# Reading a minibinder's interface with a DUF6911 family protein

The starting design is a 91-residue helical minibinder that lays its first helix across the strands of its target, a DUF6911 family protein from Burkholderiaceae.

Target: MNMILGGYVLNAEASRTQLHPVVNPDELKLKEYVEIFSSAEGVLAMKVDPEPDFGCVNLTMYSESGCYLLMMSDVIEDGSTNVRTLVDKDKEGGFVTFFGEPFPRRATTTNLNLIFNVFNEFLRGGAVSIDVMP

Starting design: SEDFESEEDLFIFFVVQLIVELDVHFYEALEEGGDGSKESIEDAVKELLRKRIDRLKKHFKDDGEFKRILERIKRKLRRDPELRFLLPVLD

Co-folded model of the target and the binder:
């Protein structure tokens, strides 16, 4: 079972520059990839390969305007997909527009260290604590 | 998840996640493909899309709701020149 880190950076014409995919990154490589998004917009994703029949299958971060949205997908026993996000209880409720779509404000963060820690937890264990992503 | 305000919000998250997975897998297939055949890579991405759409359909009891979500996926694919080739899979 491998963990594959990848994603892309958006440039000015909404075209993509793909990140070189990394199989089973070490912590330093993960930190390097996360830090790209301190100043870039786009996507960072980690997936489990081969895809498991149940449980967590990927973790995806969206970066726009210094804000980050983090979503984890898992497959439940009936074959459907469940999505979990961050919850920042200190933020107001409601929705913000993110990549042209409405998302819960509490699912966003500006804390890139938190993003790294969640990706590192996913890398190590193939899952993330329900306390962090309920 | 308890963080979603409505059922429609949950399915919007699925749509966005699906598009992102397609982008990452398309790039990874391009980098991993030994012979670099464009048709072989496109076929792999089409198969992934079929799998994700089948999985998404299980969240709906009503074909009308599912068709609305498919139209949102189609709109996002149409806006992306690199992924537009996937549109026929959704029919």
């Amino acid at each position: 079972m491998n963990m594959i880190l990848g994603g892309y950076v958006l440039n000015a014409e909404a075209s993509r520059t793909q990140l070189h995919p990394v199989v089973n990154p070490d912590e330093l490589k993960l930190k390097e990839y996360v830090e790209i998004f301190s100043s870039a917009e786009g996507v960072l994703a980690m997936k489990v390969d081969p895809e498991p029949d149940f449980g967590c299958v990927n973790l995806t971060m969206y970066s726009e305007s210094g804000c980050y949205l983090l979503m984890m997908s898992d497959v439940i026993e009936d074959g459907s997909t469940n999505v979990r996000t961050l919850v920042d209880k200190d933020k107001e409720g409601g929705f913000v527009t993110f990549f042209g779509e409405p998302f819960p404000r509490r699912a966003t963060t500006t804390n890139l260290n938190l993003i790294f820690n969640v990706f590192n937890e996913f890398l190590r264990g193939g899952a993330v604590s329900i306390d962090v992503m309920p | 998840s308890e963080d979603f305000e409505s059922e429609e919000d949950l399915f919007i998250f699925f749509v966005v996640q699906l598009i992102v997975e397609l982008d990452v897998h398309f790039y990874e297939a391009l980098e991993e493909g030994g012979d670099g055949s464009k048709e072989s890579i496109e076929d792999a991405v089409k198969e992934l899309l079929r799998k994700r759409i089948d999985r998404l359909k299980k969240h709906f009891k009503d074909d009308g709701e599912f068709k609305r979500i498919l139209e949102r996926i189609k709109r996002k694919l149409r806006r992306d020149p690199e992924l537009r080739f996937l549109l026929p899979v959704l029919d």

On helix 1, Phe13, Val16 and Val20 cover a patch formed by the target's Val43, Tyr62, Met71, Phe103 and Pro104. Helices 2 and 3 add salt bridges to the target's Glu51 and Glu101, respectively.

Every structure and outcome here is computed, with no laboratory measurement behind it. Each candidate carries binder mutations and is compared with the current lead, initially the starting design.

## The rim of the interface

What does Glu31Val + Lys76Phe do to affinity for the target?

Prediction: It leaves affinity about the same, and the lead stays. Phe76 gives up the lysine's salt bridge to the target's Glu101, Val31 loses an already faint contact, and the binder repositions. That bridge appears dispensable in this combination.

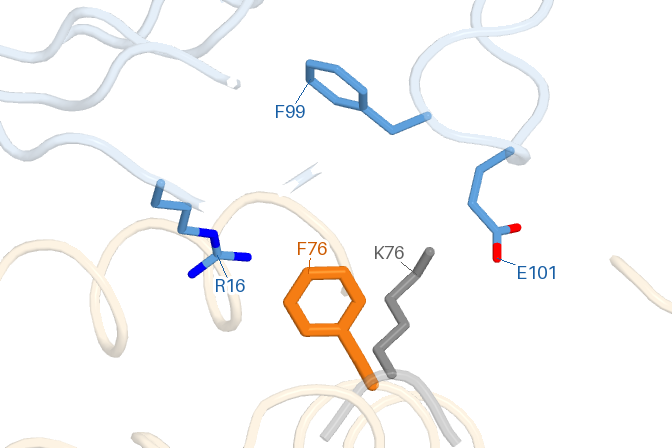
Lys76Phe near the target's Arg16, Phe99 and Glu101, with the old side chain gray, the new one orange and target residues blue. Dashes in these pictures mark polar contacts in a single prediction; a bond that most other predictions lack is treated as absent in the text.

How would Glu5Gln change the binder's engagement with the target?

Prediction: Engagement is essentially unchanged, so the mutation is dropped. The binder settles differently and position 5 leaves the target's Phe95, suggesting that this loop contact contributes little.

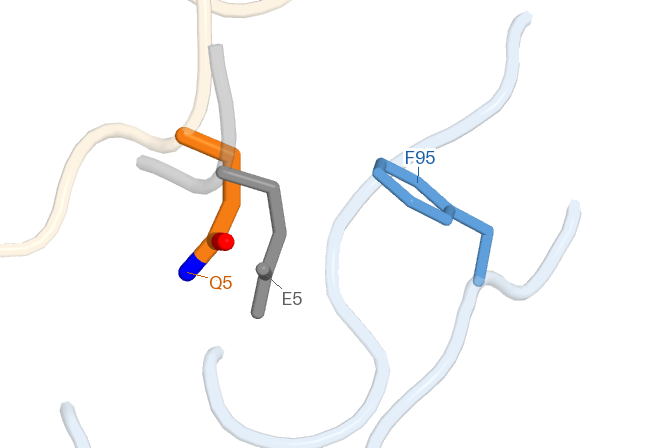
Glu5Gln with the target's Phe95.

## Along helix 1

Does Asp9Gln + Phe14His + His59Gln reduce binding?

Prediction: No, it increases binding, and this candidate becomes the current lead. Gln9 keeps contact with the target's Phe95 and adds Pro104; removing a charge beside these nonpolar rings may help. His14 retains the target's Thr81 but loses Val83, while Gln59 preserves a hydrogen bond to the Thr81 backbone. No single mutation can claim the gain.

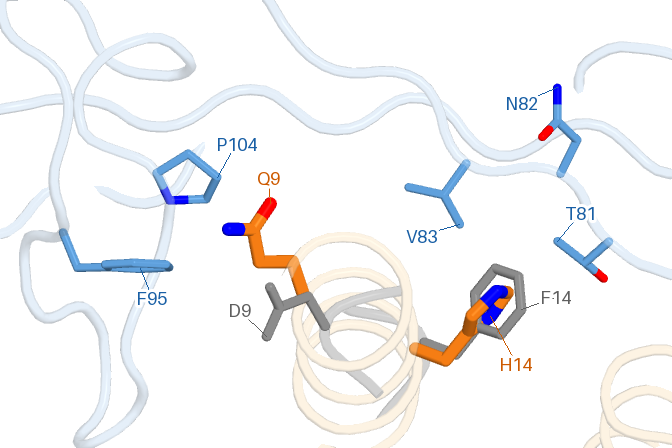
Phe14His and Asp9Gln with the target's Thr81, Asn82, Val83, Phe95 and Pro104.

What does Gln9Val + Asp23Glu do to the interaction?

Prediction: It tightens the interaction, and both mutations enter the lead. Val9 offers the target's Phe95 and Pro104 a fully nonpolar side chain. The longer Glu23 keeps the salt bridge to the target's Arg16 and gains a hydrogen bond to its Tyr8. Either mutation could be responsible.

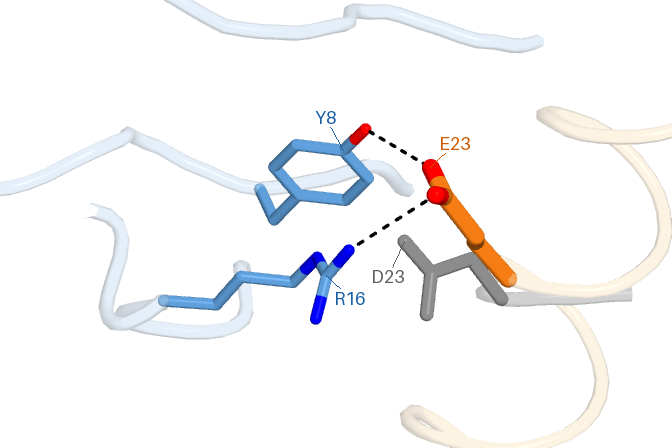
Asp23Glu with the target's Tyr8 and Arg16.

Does Val9Ala push affinity up or down?

Prediction: Down, so Val9 stays. Alanine no longer holds contact with the target's Phe95 and Pro104. Aspartate, glutamine and valine all reach Phe95, so a lone methyl group is probably too short.

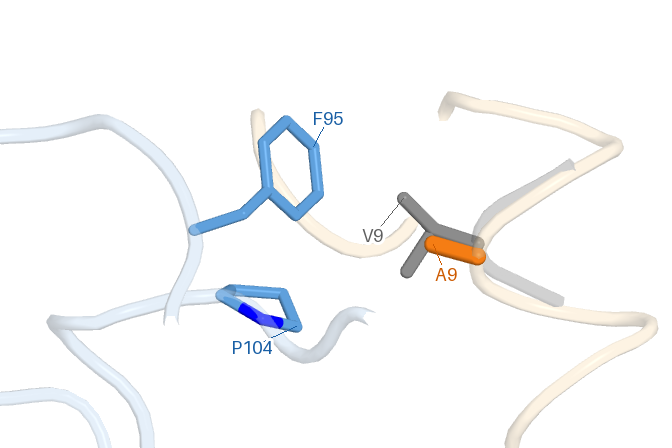
Val9Ala with the target's Phe95 and Pro104.

Where does Asp3Arg + Glu23Asp + Glu32Gln stand against the current lead in binding?

Prediction: Far behind. Arg3 trades a salt bridge with the target's Arg106 for a hydrogen bond to its Asn82. Asp23 only grazes the target's Tyr8 and loses Arg16, while Gln32 leaves the target's Pro21. Aspartate did reach Arg16 in the starting design, so its shortness is unlikely to be the whole explanation.

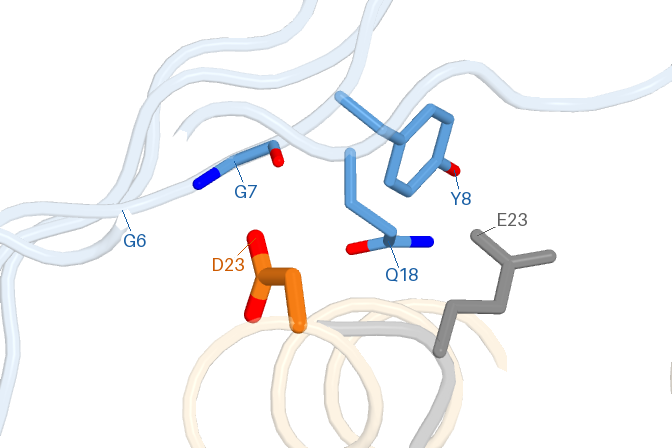
Glu23Asp, with the old binder laid onto the new pose, near the target's Gly6, Gly7, Tyr8 and Gln18.

## The center of the interface

What happens to affinity with Phe4Asn + Gln17Glu + Asp80His?

Prediction: It falls, and the lead stands. Asn4 abandons the phenylalanine's contacts with the target's Val87, Pro104, Arg106 and Ala107. Glu17 still hydrogen-bonds to the target's Asn58 but no longer to Ser73, and His80 merely brushes the target's Arg16. Lost aromatic packing and a new central charge are both plausible costs.

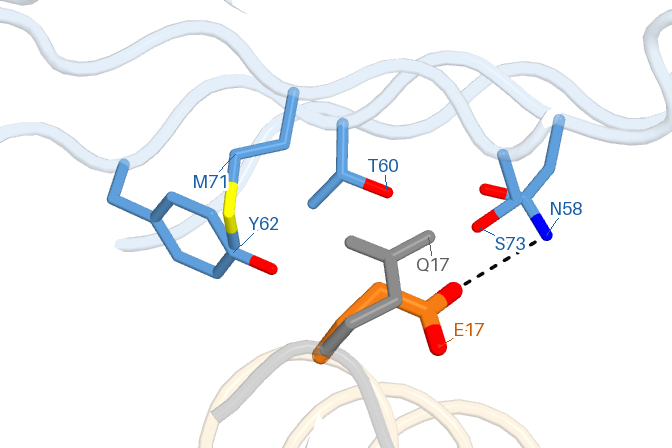
Gln17Glu with the target's Asn58, Thr60, Tyr62, Met71 and Ser73.

How would Ile12Met + Gln17Pro change engagement?

Prediction: It weakens engagement greatly and is set aside. Met12 remains against the target's Pro102 and Phe103, exchanging Glu101 for Pro104. Pro17 touches the target's Met71 but forfeits the hydrogen bonds to Asn58 and Ser73. Proline also lacks the backbone NH that a helix relies on, making it the likelier culprit.

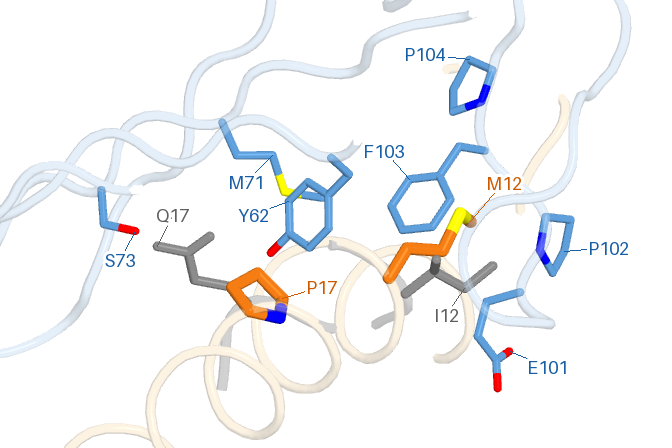
Ile12Met and Gln17Pro with the target's Tyr62, Met71, Ser73 and Glu101 through Pro104.

Does Val20Pro + Glu28Ser reduce binding?

Prediction: Yes, severely, and neither mutation is kept. In the lead, Val20 nestles against the target's Val43, Tyr62 and Phe99, and Glu28 rests on its Pro21. The candidate cannot be placed reliably on the target, so its contacts are unknown, but proline may distort the main binding helix.

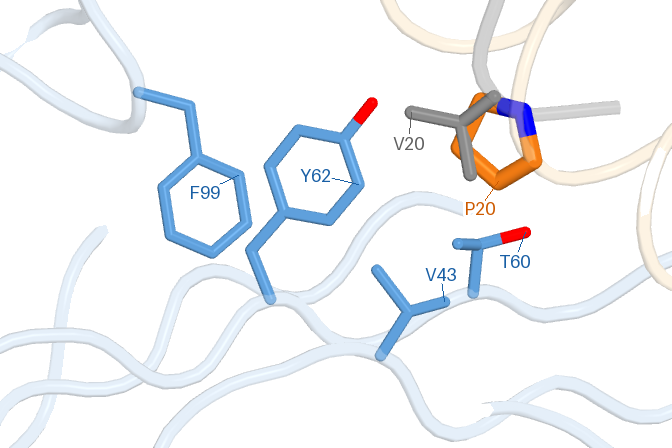
Val20Pro with the target's Val43, Thr60, Tyr62 and Phe99.

What does Phe13Lys + Val20Pro do to the interaction?

Prediction: It loosens the interaction drastically, and the lead holds. Again no trustworthy binding arrangement emerges. Phe13 normally fills a site lined by the target's Met71, Val83, Thr85, Phe103 and Pro104, where a charge should be unwelcome. With Pro20 present too, the lysine's own cost is unknown.

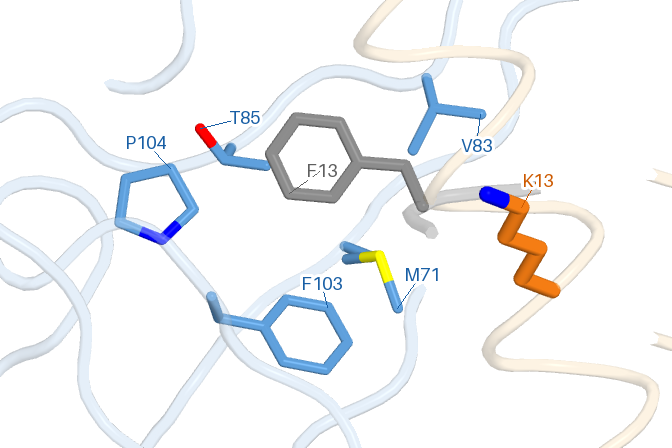
Phe13Lys, with the variant laid onto the earlier design's pose, among the target's Met71, Val83, Thr85, Phe103 and Pro104.

Which way does Gln17Gly move affinity?

Prediction: Down, so Gln17 remains. Glycine loses the hydrogen bonds to the target's Asn58 and Ser73 and only skims Tyr62 and Met71. Together with the glutamate and proline candidates, this suggests a preference for a neutral, polar side chain that fills the space and suits a helix.

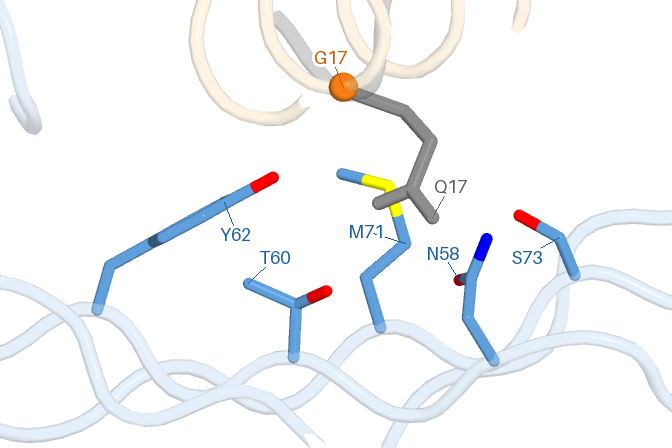
Gln17Gly with the target's Asn58, Thr60, Tyr62, Met71 and Ser73.

## The flanks of helix 1

Where does Glu31Gln stand against the current lead in binding?

Prediction: Ahead, and it takes over as the lead. Both side chains lie against the target's Gln18, so the contacts do not explain the gain. Shedding a negative charge may help, though that is only an inference.

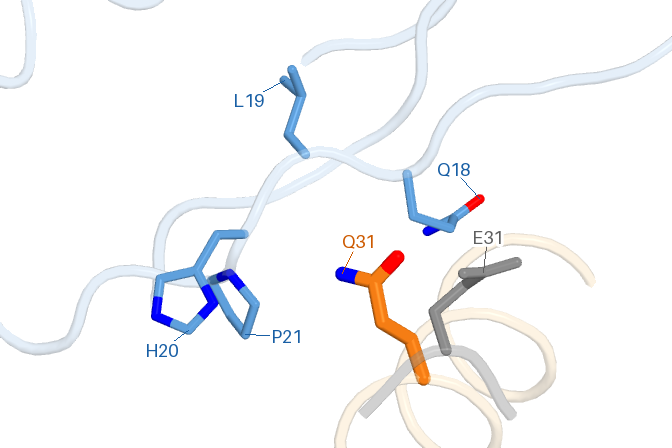
Glu31Gln with the target's Gln18, Leu19, His20 and Pro21.

What does Phe4Met + Glu28Ala do to affinity?

Prediction: It lowers affinity sharply, and the lead is retained. Met4 loses the phenylalanine's hold on the target's Val87. Ala28 leaves the target's Pro21 and scarcely reaches Gln18. Contacts thin at both ends of helix 1, and either loss could matter.

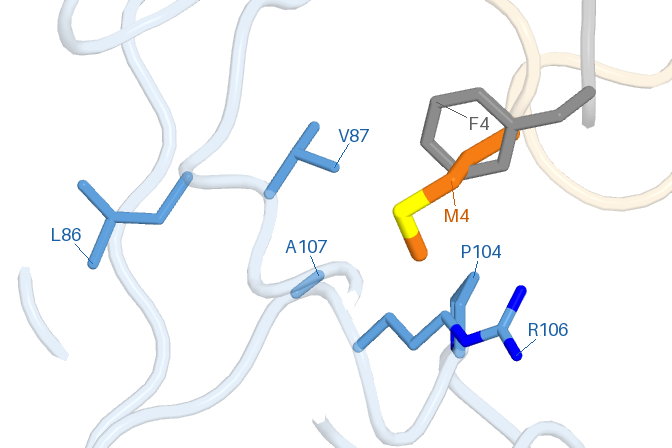
Phe4Met with the target's Leu86, Val87, Pro104, Arg106 and Ala107.

How would Tyr27Met + Gln59Arg change engagement?

Prediction: It strengthens engagement, giving a new lead. The flexible Met27 keeps the target's Arg16 and Gln18 and adds Tyr8. Arg59 loses the hydrogen bond to the target's Thr81 backbone, while the binder's Lys51 gains a salt bridge to the target's Glu51. A better fit at position 27 is plausible but is not tested alone.

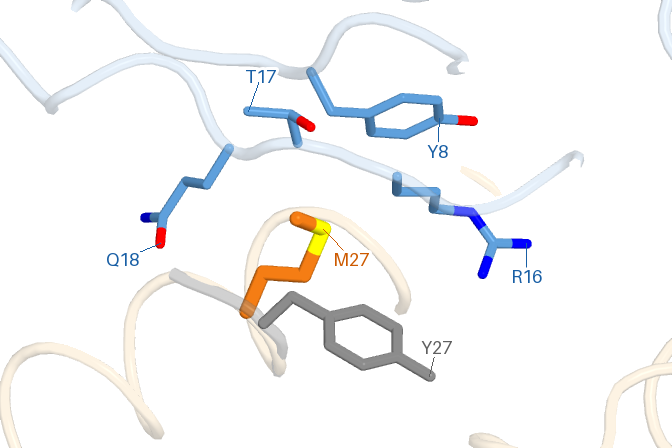
Tyr27Met with the target's Tyr8, Arg16, Thr17 and Gln18.

Does Ile12Thr reduce binding?

Prediction: No, binding holds about level, and the lead keeps Ile12. Threonine loses the target's Pro102 but still meets Glu101 and Phe103. Its similar branched shape may be enough here.

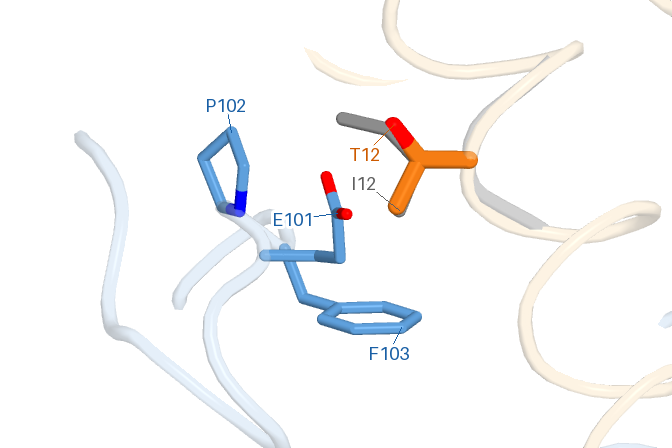
Ile12Thr with the target's Glu101, Pro102 and Phe103.

## Acidic contacts and the loops

What does Glu21Asp do to the interaction?

Prediction: Nothing notable, and the lead is unchanged. Glu21 hydrogen-bonds to the target's Asn58 but sits near its like-charged Glu51. The shorter aspartate gives up both the bond and that close approach, and the effects may cancel.

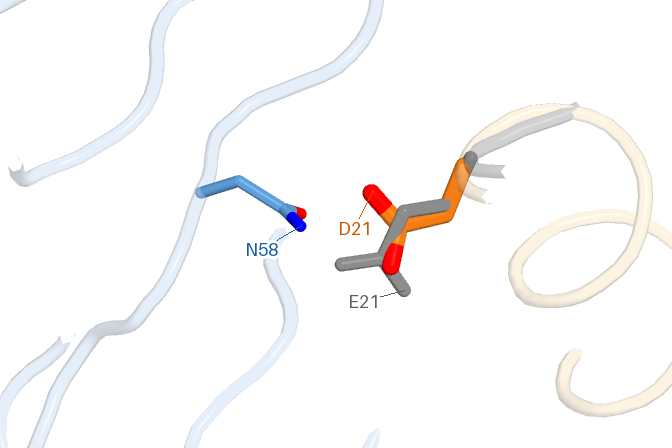
Glu21Asp with the target's Asn58.

Does Phe4Met + Leu56Lys push affinity up or down?

Prediction: Far down, so neither is adopted. Met4 loses the target's Val87, Pro104, Arg106 and Ala107, and Lys56 retains little of leucine's contact with the target's Thr81. Every candidate replacing Phe4 falls behind, which suggests its ring matters, although each carries other mutations too.

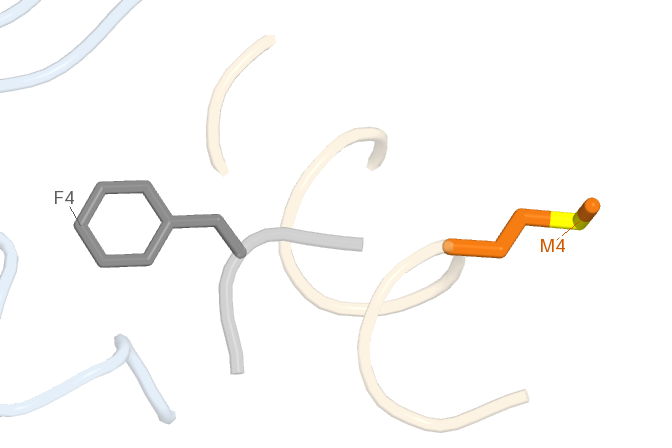
Phe4Met, with the old binder laid onto the new pose and no target residue close enough to be drawn.

Where does Glu21Asp + Glu82Asp stand against the current lead in binding?

Prediction: Level with it, so the lead stays. Asp21 again makes only glancing contact with the target's Asn58. Asp82 preserves the salt bridge to the target's Arg16, suggesting that charge matters more than length in this loop.

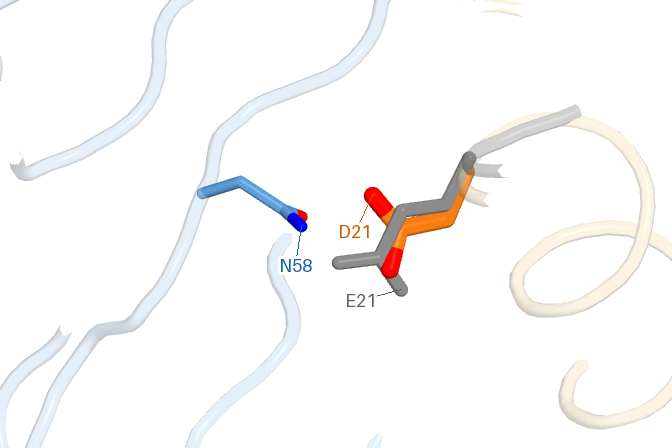
Glu21Asp, from the paired mutations, with the target's Asn58.

## The whole interface

The best design carries Asp9Val + Phe14His + Asp23Glu + Tyr27Met + Glu31Gln + His59Arg. It is predicted to bind far better than the start, with a confidently modelled interface.

Final design: SEDFESEEVLFIFHVVQLIVELEVHFMEALQEGGDGSKESIEDAVKELLRKRIDRLKKRFKDDGEFKRILERIKRKLRRDPELRFLLPVLD

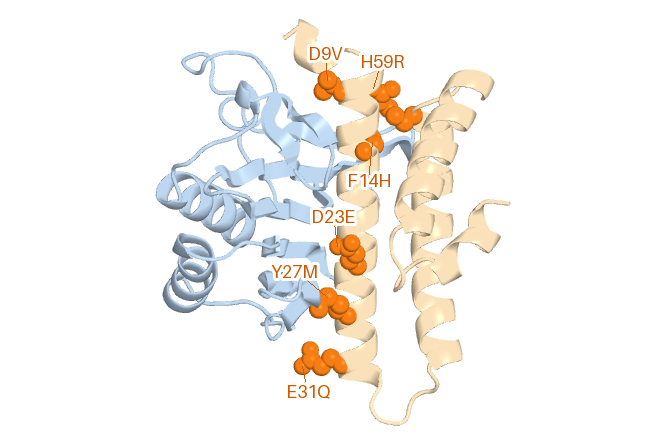
The final complex, with the target pale blue, the binder pale orange and side chains that differ from the start as orange spheres.

What does this target want from a binder? The predictions favor an unbroken helix 1 with nonpolar Phe13, Val16 and Val20 over the patch around the target's Tyr62, Met71 and Phe103. At one end, they favor an aromatic ring at position 4 and a side chain larger than alanine, such as valine, at 9. Centrally, they favor glutamine at 17, although its hydrogen bonds vary between models.

Further along, the favored designs place Glu23 against the target's Tyr8 and Arg16, with Met27 and neutral Gln31 by its Gln18. They also keep basic residues facing the target's Glu51 and acidic loop residues facing its Arg16. Binder positions 5, 12, 21 and 82 tolerate the conservative mutations tried.

The predictions argue against proline within helix 1, glycine at 17 and alanine at 9. Less certainly, because these mutations never appear alone, they discourage replacing Phe4, trimming Glu28, or putting lysine at 13 or 56.